A nanobody against a haloarchaeal DHH family phosphoesterase: variants at the binding interface

The target was a DHH family phosphoesterase from Haloarcula sp. Atlit-7R; the chain modelled may be only one domain of it. The binder was a nanobody of 124 residues, and both chains are numbered sequentially.

Target sequence: MASATGVLRSHGYRAGDLFVSFSEVGAHEGTTATRLRSAGVDLAVICSKQGDKIRVTARASDQMAQQVSLGATLLPTLADEFGGDGGGHDTAGSATVTGADIDSLIDAVLEILRVELGMTFSEVSC

Starting nanobody sequence: DVQLVESGGGLVQPGGSLRLSCAYSGSDPSIDRVDWYRQAPGKERELVAGILSNGKSGADSTNYADSVKGRFTISRDSAKNTVYLQMNSLKPEDTAVYYCNAMQFREDDIPDYWGQGTQVTVSS

The two are predicted to dock like this:
């Protein structure tokens, strides 16, 4: 088994009371999402490159999920845009997408949030 | 608390077929996503095919690596807690250990589980 380890960069975005975090990791996607949610992030989106595909793992606070369901809206919309699959529950789910890079995924998620919430997210430091 | 057992591997000639099984069991075998990976000697593990349960939206969603599209088919039998990978038109480059990975979307965690793998060898 080849070991793929590496904690890559993360990016944070805020609109009103909502905080969204994107993290690129080599492994431990679920644990990373859980830790970010425990730290108060309303939407944690974890991306892992898997060859020419990206595996997306996401968790959301109840507040976020009541407005934008991960399984009904966010993840299926990513899959429709980039090709692949996406779904899950309101507060937790996964997608595997083709033909995207991490930056284009971030842009797509933020655009979905803008459309669904009527809010524009701005990048924050640290 | 979920266990995965792969089976169905073996030796087959080029052009042949195999069907792999990934059976899952445990105290809470509610599985939301199953992916098949493979790893050839000296290479990194790669995603081959995946199936995602889309409980409220209807039928399961599937995805495939470009190298296996049209030849491999992933399917699920929920009554048997088993995911299958039907592999047709096998080529020597499909030789690898095949692993299944299963993921649960829980309220407080997203755990995943790995099987021990099953060897597929495509050789004359």
């Amino acid at each position: 088994m080849a070991s793929a380890t590496g904690v890559l960069r993360s990016h944070g975005y805020r609109a009103g009371d909502l905080f969204v975090s994107f993290s690129e990791v080599g492994a431990h996607e679920g644990t990373t999402a859980t830790r970010l949610r425990s730290a108060g992030v309303d939407l944690a989106v974890i991306c892992s490159k898997q060859g020419d595909k990206i595996r997306v793992t996401a968790r959301a606070s109840d507040q976020m999920a009541q407005q934008v369901s991960l399984g009904a809206t966010l993840l299926p919309t990513l899959a429709d845009e980039f090709g692949g699959d996406g779904g899950g529950h309101d507060t937790a789910g996964s997608a595997t997408v083709t033909g995207a890079d991490i930056d284009s995924l971030i842009d797509a998620v933020l655009e979905i949030l803008r459309v669904e919430l009527g809010m524009t997210f701005s990048e924050v430091s640290c | 608390d979920v266990q995965l057992v792969e089976s169905g591997g073996g030796l087959v000639q080029p052009g042949g077929s195999l069907r792999l099984s990934c059976a899952y069991s445990g105290s809470d075998p509610s599985i939301d996503r199953v992916d098949w990976y493979r790893q050839a000697p000296g290479k990194e593990r790669e995603l081959v095919a995946g199936i995602l349960s889309n409980g409220k939206s209807g039928a399961d969603s599937t995805n495939y690596a470009d190298s296996v599209k049209g030849r491999f088919t992933i399917s699920r039998d929920s009554a048997k807690n088993t995911v299958y990978l039907q592999m047709n038109s096998l080529k020597p480059e499909d030789t690898a250990v095949y692993y299944c990975n299963a993921m649960q979307f829980r309220e407080d965690d997203i755990p995943d589980y790995w099987g021990q793998g099953t060897q597929v060898t495509v050789s004359s």

The site on the target combined three kinds of surface. Strand residues K53, R55 and R59 supplied positive charge. A glycine-rich stretch, G84 to G88, ran beside the acidic D85 and led into H89. Beyond it lay the small residues A92, G93, S94 and T96.

In the starting model, D35 and D112 of the nanobody formed salt bridges with target R55, while R33 paired with target D85 and hydrogen-bonded to S94 and T96. F105, in CDR3, lay against G88, H89, A92, G93 and S94, and L52, in CDR2, covered D85, G86 and G87. The CDR3 backbone at E107 and D108 hydrogen-bonded to R59.

Structures and outcomes alike were computed, not measured, so whether any of these designs really binds is unknown. Each variant was compared with the reference, the best design up to that point.

1. The variant D35E + G50E was predicted to bind far more weakly than the reference, the starting design. D35, in CDR1, had paired with target R55, and G50, in CDR2, had touched D85 only lightly. Neither glutamate could be placed reliably in the model. A possible reason is that E50 brought negative charge close to the acidic D85. The reference was unchanged.

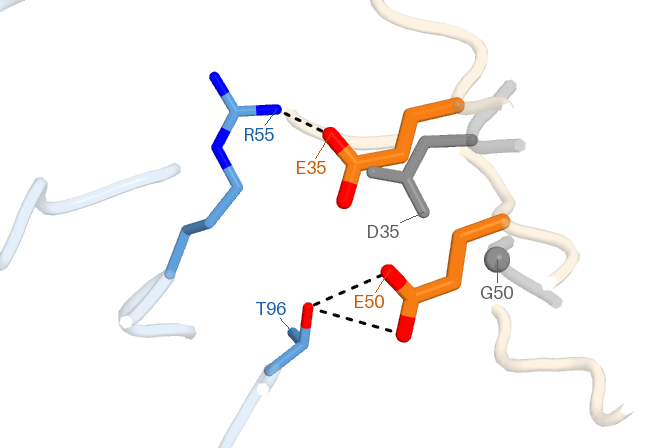
Close-up of D35E + G50E with target residues R55 and T96; the old side chains are gray, the new ones orange and the target's residues blue. Each close-up shows one of several predicted models, with close polar atoms joined by dashes; only those that persist from model to model count as bonds in the text.

2. In the second variant, R33L + F105L, computed binding went down by a large margin. R33 had formed a salt bridge with target D85 and hydrogen bonds to S94 and T96, while F105 had covered the surface from G88 to S94. The model gave no dependable position for either leucine. Leucine carries no charge, so the pairing with D85 was probably lost. The reference stayed as it was.

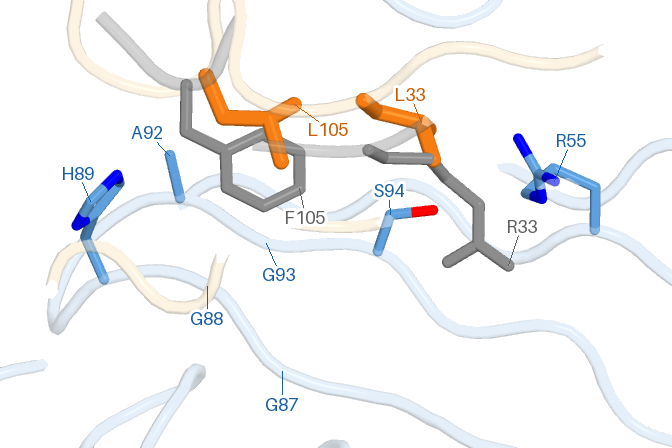
Close-up of R33L + F105L with target residues R55, G87, G88, H89, A92, G93 and S94.

3. M103S + F105S came out far behind the reference in the prediction. Both positions lie in CDR3. M103 had made only slight contact with target R55, T57 and S94, whereas F105 had been a major contact. Neither serine was positioned with confidence. Serine is small and polar, so it probably could not replace the nonpolar surface of the residues removed. The mutations were not kept.

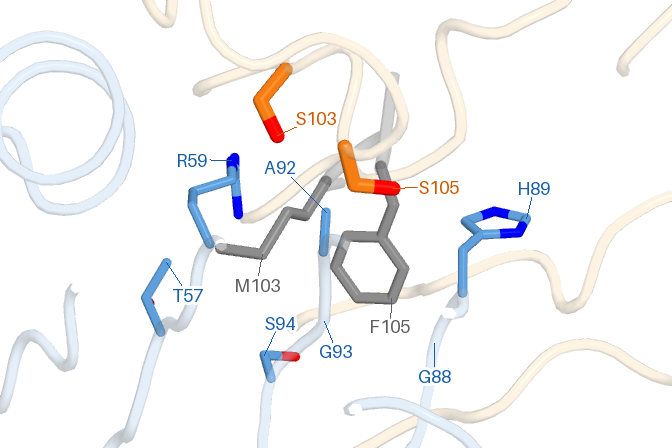
Close-up of M103S + F105S with target residues T57, R59, G88, H89, A92, G93 and S94.

4. The variant D35P + D109K was strongly disfavored by the calculation. D35 had provided a salt bridge to target R55; D109, in CDR3, had sat at the edge of T34 and R59 with little contact. The modelled placement of both new residues was unreliable. Proline has no charge with which to pair with R55, which may account for part of the drop. The starting design remained the reference.

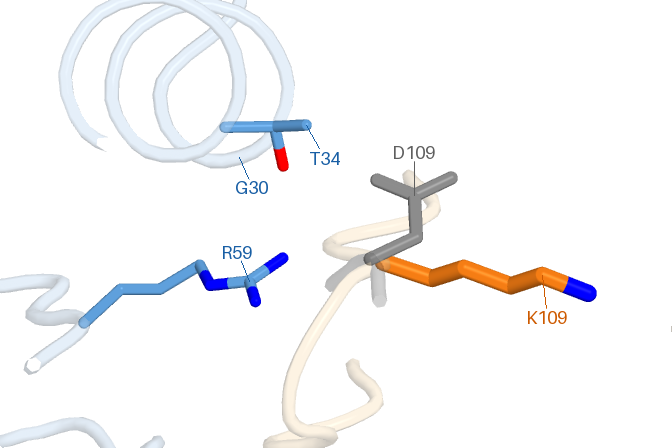
Close-up of D109K, laid onto the earlier design's pose, with target residues G30, T34 and R59.

5. For E107P + D108R, predicted affinity decreased greatly. These neighbors in CDR3 had each hydrogen-bonded to target R59 through the backbone, and both bonds survived in the variant. Other contacts did not: L52 and N63 lost theirs with D85, and I110 no longer reached T57. Arginine at 108 probably introduced repulsion, being positively charged like nearby R59. Neither mutation was carried forward.

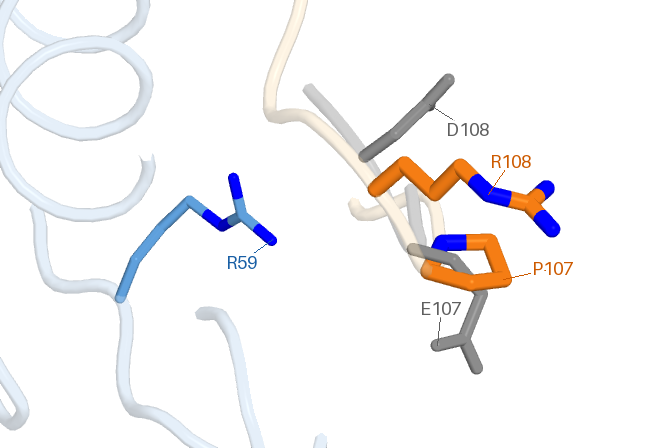
Close-up of E107P + D108R with target residue R59.

6. K56R + F105Y was predicted to bind far more weakly than the reference. K56, in CDR2, had only grazed target D90, and R56 formed a salt bridge with D80 instead. Y105 kept all the contacts of F105 and added a hydrogen bond to S94. On contacts alone the variant looked richer, so they do not explain the result. The reference did not change.

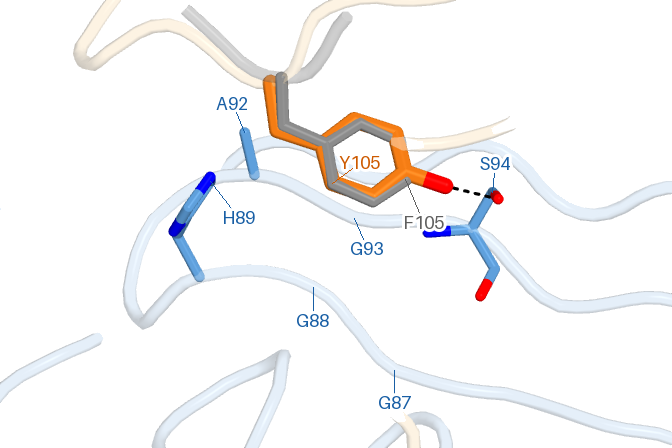
Close-up of F105Y with target residues G87, G88, H89, A92, G93 and S94.

7. With R33Q + F105S, computed binding fell sharply. The pair replaced the arginine facing target D85 and the phenylalanine lying along G88 to S94. No trustworthy placement emerged for Q33 or S105. Glutamine can still form hydrogen bonds but is uncharged, so it could not have restored the salt bridge with D85, a likely part of the loss. The reference was retained.

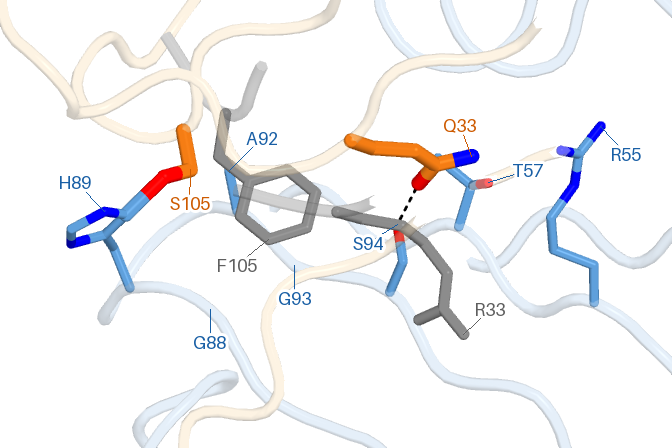
Close-up of R33Q + F105S with target residues R55, T57, G88, H89, A92, G93 and S94.

8. The variant D32P + F105W finished far behind in the prediction. D32, in CDR1, had hydrogen-bonded to target H89, close to the surface covered by F105. Neither replacement settled into a confident position. Tryptophan is aromatic like phenylalanine but larger, and it may have been too bulky for this spot; the effect of D32P cannot be separated from it. Both mutations were dropped.

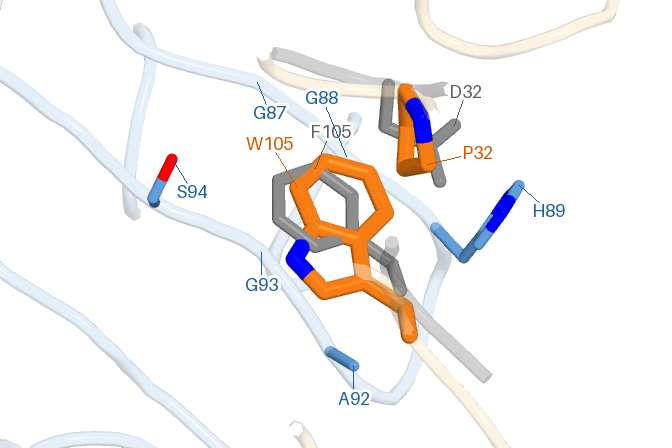
Close-up of D32P + F105W with target residues G87, G88, H89, A92, G93 and S94.

9. L52G + D112E was heavily disfavored by the calculation. L52 had covered target D85, G86 and G87 from CDR2, and D112, in CDR3, had formed a salt bridge with R55. The model was unsure where G52 and E112 belonged. Glycine has no side chain to cover the glycine-rich stretch, which is one plausible cause. The starting design was still the reference.

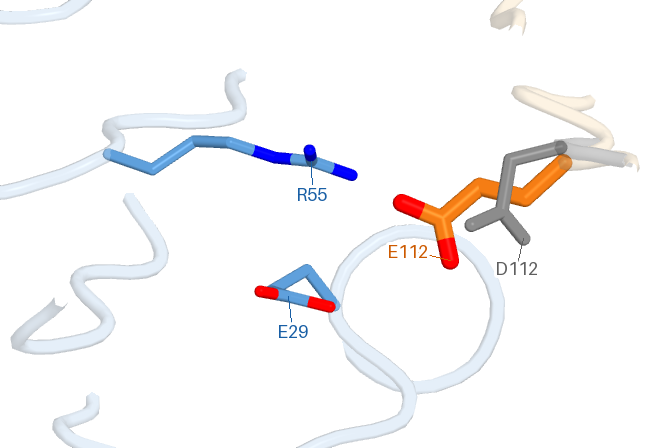
Close-up of D112E, laid onto the earlier design's pose, with target residues E29 and R55.

10. F105Y + D109N was predicted to bind more weakly than the reference, a plain loss rather than a large one. Y105 again held the contacts of F105 and gained a hydrogen bond to target S94, and N109 stayed at the fringe of T34 and R59, as D109 had. Elsewhere, N101 lost its hydrogen bond to R55 and I110 its contact with T57. Those losses may have outweighed the gain. The reference stood.

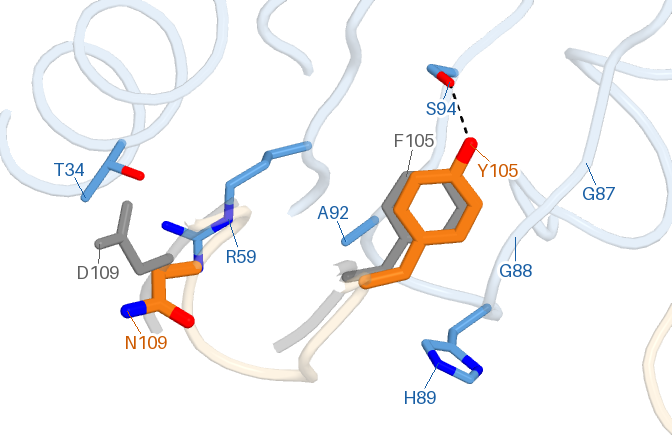
Close-up of F105Y + D109N with target residues T34, R59, G87, G88, H89, A92 and S94.

11. In the variant D35E + D109P, predicted affinity decreased by a large amount. D35 had paired with target R55, and D109 had made marginal contact with T34 and R59. Neither new residue was modelled in a reliable position. Glutamate has the same charge as aspartate but is longer, so the space facing R55 may not have suited it. Neither mutation was adopted.

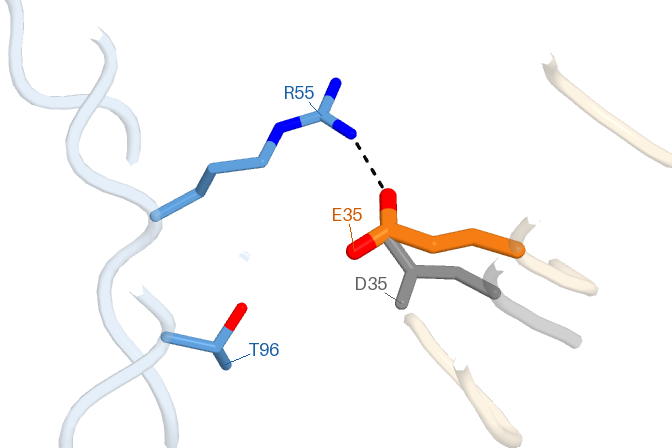
Close-up of D35E with target residues R55 and T96.

12. R106P + D112S was predicted to bind far more weakly than the reference. P106 touched target A92 as slightly as R106 had, but S112 made no lasting contact where D112 had paired with R55. The whole pose moved: R33 left D85 and lay against R55, Y37 exchanged its hydrogen bond to R55 for contact with H28, and L52 shifted from G86 toward S94. Loss of the negative charge at 112 may have contributed. The reference was unaltered.

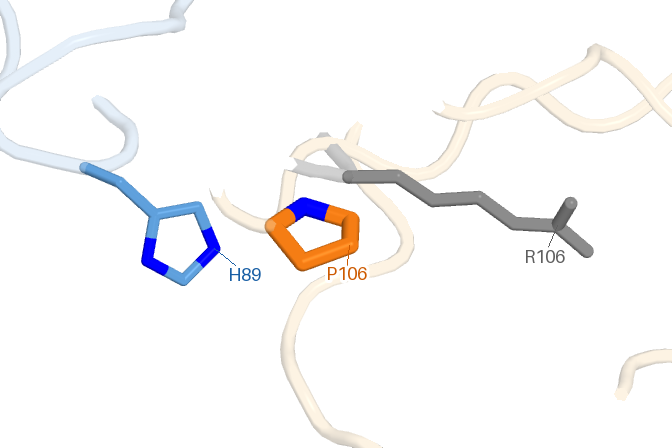
Close-up of R106P with target residue H89.

13. Computed binding dropped steeply for L52R + D112G. The leucine had rested on target D85, G86 and G87, and the aspartate had formed a salt bridge with R55. Neither substitute was placed convincingly. Glycine cannot supply the negative charge that had faced R55, which probably counted against the variant, although the share due to L52R is unknown. The starting design continued as the reference.

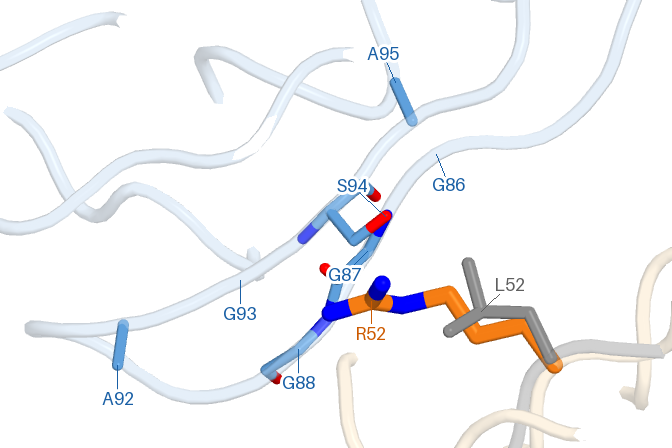
Close-up of L52R, laid onto the earlier design's pose, with target residues G86, G87, G88, A92, G93, S94 and A95.

14. The variant N101S + F105L ranked far behind the reference in the prediction. S101 lost the hydrogen bond N101 had made to target R55. L105 kept its backbone hydrogen bond to H89 but covered only G93 and S94. The pose shifted, R33 gave up its salt bridge with D85, and the side chain of D112 bonded to the backbone of G30. Leucine lacks an aromatic ring, which may explain the reduced coverage. The reference was kept.

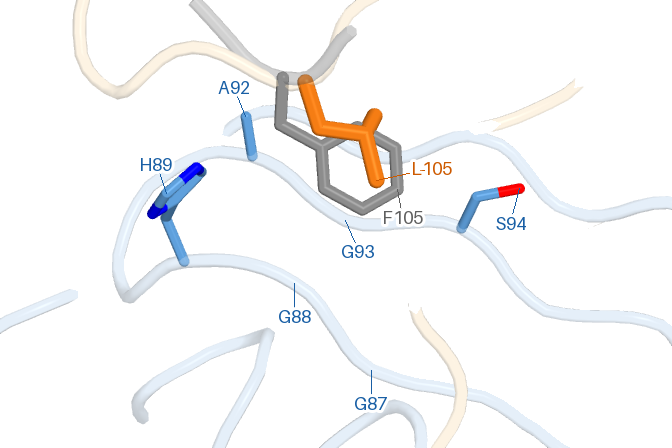
Close-up of F105L with target residues G87, G88, H89, A92, G93 and S94.

15. N54H + K56S was favored by the calculation and became the new reference. Both positions lie in CDR2. N54 had made no lasting contact, while H54 lightly touched target G86 and G87; K56 had brushed D90, and S56 touched nothing consistently. These changes are too small to explain the gain, and the two mutations were not tested apart. H54 and S56 were carried forward together.

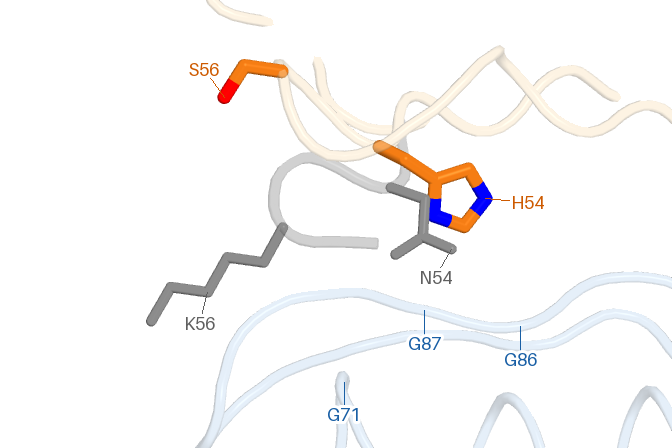
Close-up of N54H + K56S with target residues G71, G86 and G87.

16. Built on that design, L52I + D108G was predicted to bind more tightly, and it replaced the reference. I52 kept the contacts of L52 with target D85 and G86 and also reached G87 and S94. G108 lost the backbone hydrogen bond to R59. D32 gained contact with H89, but Y37 and N101 lost hydrogen bonds to R55, and F105 its backbone bond to H89. Isoleucine is nonpolar and similar in size to leucine, which probably let it keep this surface covered. The benefit cannot be assigned to either mutation alone.

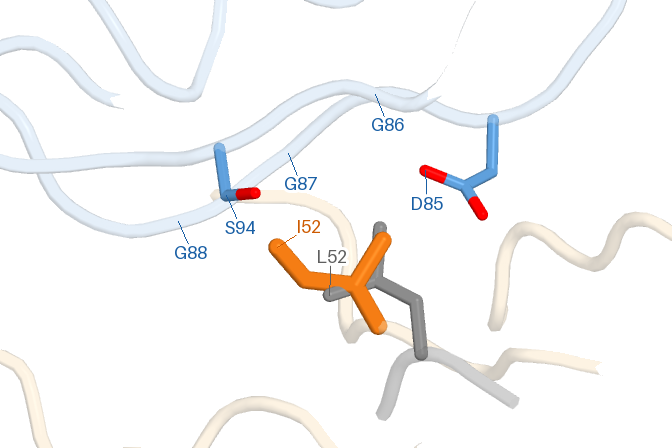
Close-up of L52I with target residues D85, G86, G87, G88 and S94.

17. S53H + G55Y, made on the design carrying all four mutations, came out far behind it in the prediction. S53 and G55, in CDR2, had formed hydrogen bonds between backbones, with target G88 and G71 respectively. Neither H53 nor Y55 could be positioned with confidence. Both new side chains are much larger, and they may have crowded this close backbone contact. The reference was not replaced.

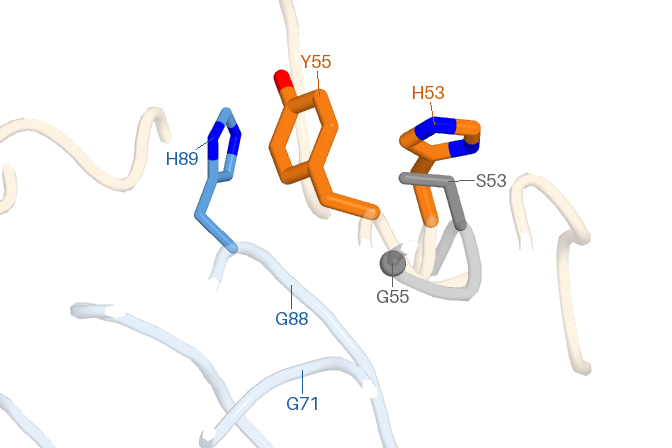
Close-up of S53H + G55Y, laid onto the earlier design's pose, with target residues G71, G88 and H89.

The best design overall was therefore the starting nanobody with L52I, N54H, K56S and D108G. It was predicted to bind more tightly than the start, with moderate confidence in its modelled interface.

Final nanobody sequence: DVQLVESGGGLVQPGGSLRLSCAYSGSDPSIDRVDWYRQAPGKERELVAGIISHGSSGADSTNYADSVKGRFTISRDSAKNTVYLQMNSLKPEDTAVYYCNAMQFREGDIPDYWGQGTQVTVSS

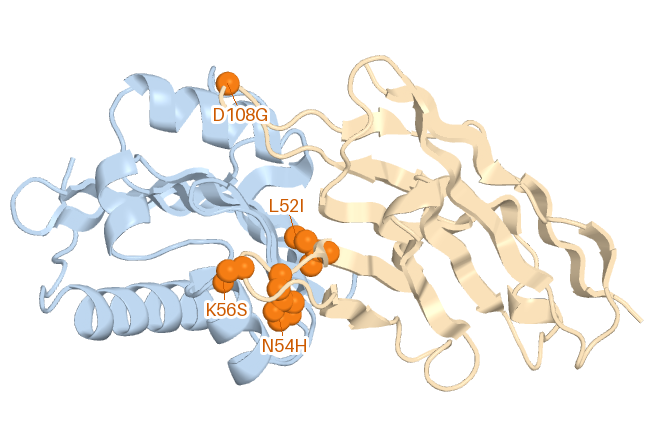
The whole final complex, with the target in pale blue, the binder in pale orange and the side chains that differ from the start as orange spheres.

What this target wants from a binder

The predictions favor a binder that matches the three surfaces of the site. Next to target R55 they favor a short acidic side chain at position 35: glutamate, tried twice, and proline both accompanied large losses. Position 112 followed the same pattern with glutamate, serine and glycine, although D112 is not among the main contacts of the final model. Facing D85, S94 and T96, they favor arginine at 33, since leucine and glutamine both coincided with large losses, each time alongside a change at F105.

Against the small residues from G88 to S94, phenylalanine at 105 is favored. Leucine, serine, tryptophan and tyrosine all did worse there, always with a second mutation, and tyrosine did so despite an extra hydrogen bond. Over the glycine-rich stretch, position 52 calls for a medium-sized nonpolar side chain: leucine or isoleucine, not glycine or arginine. S53 and G55 are best left small, where backbones meet.

At the edges the evidence is thinner. Serine at 56 and glycine at 108 each belonged to an improved pair, while arginine at either position belonged to a losing one. The predictions advise against adding positive charge near R59, enlarging residues at close backbone contacts, or judging a mutation by its count of new bonds. Because every variant carried two mutations, each of these lessons remains provisional until the changes are tested singly.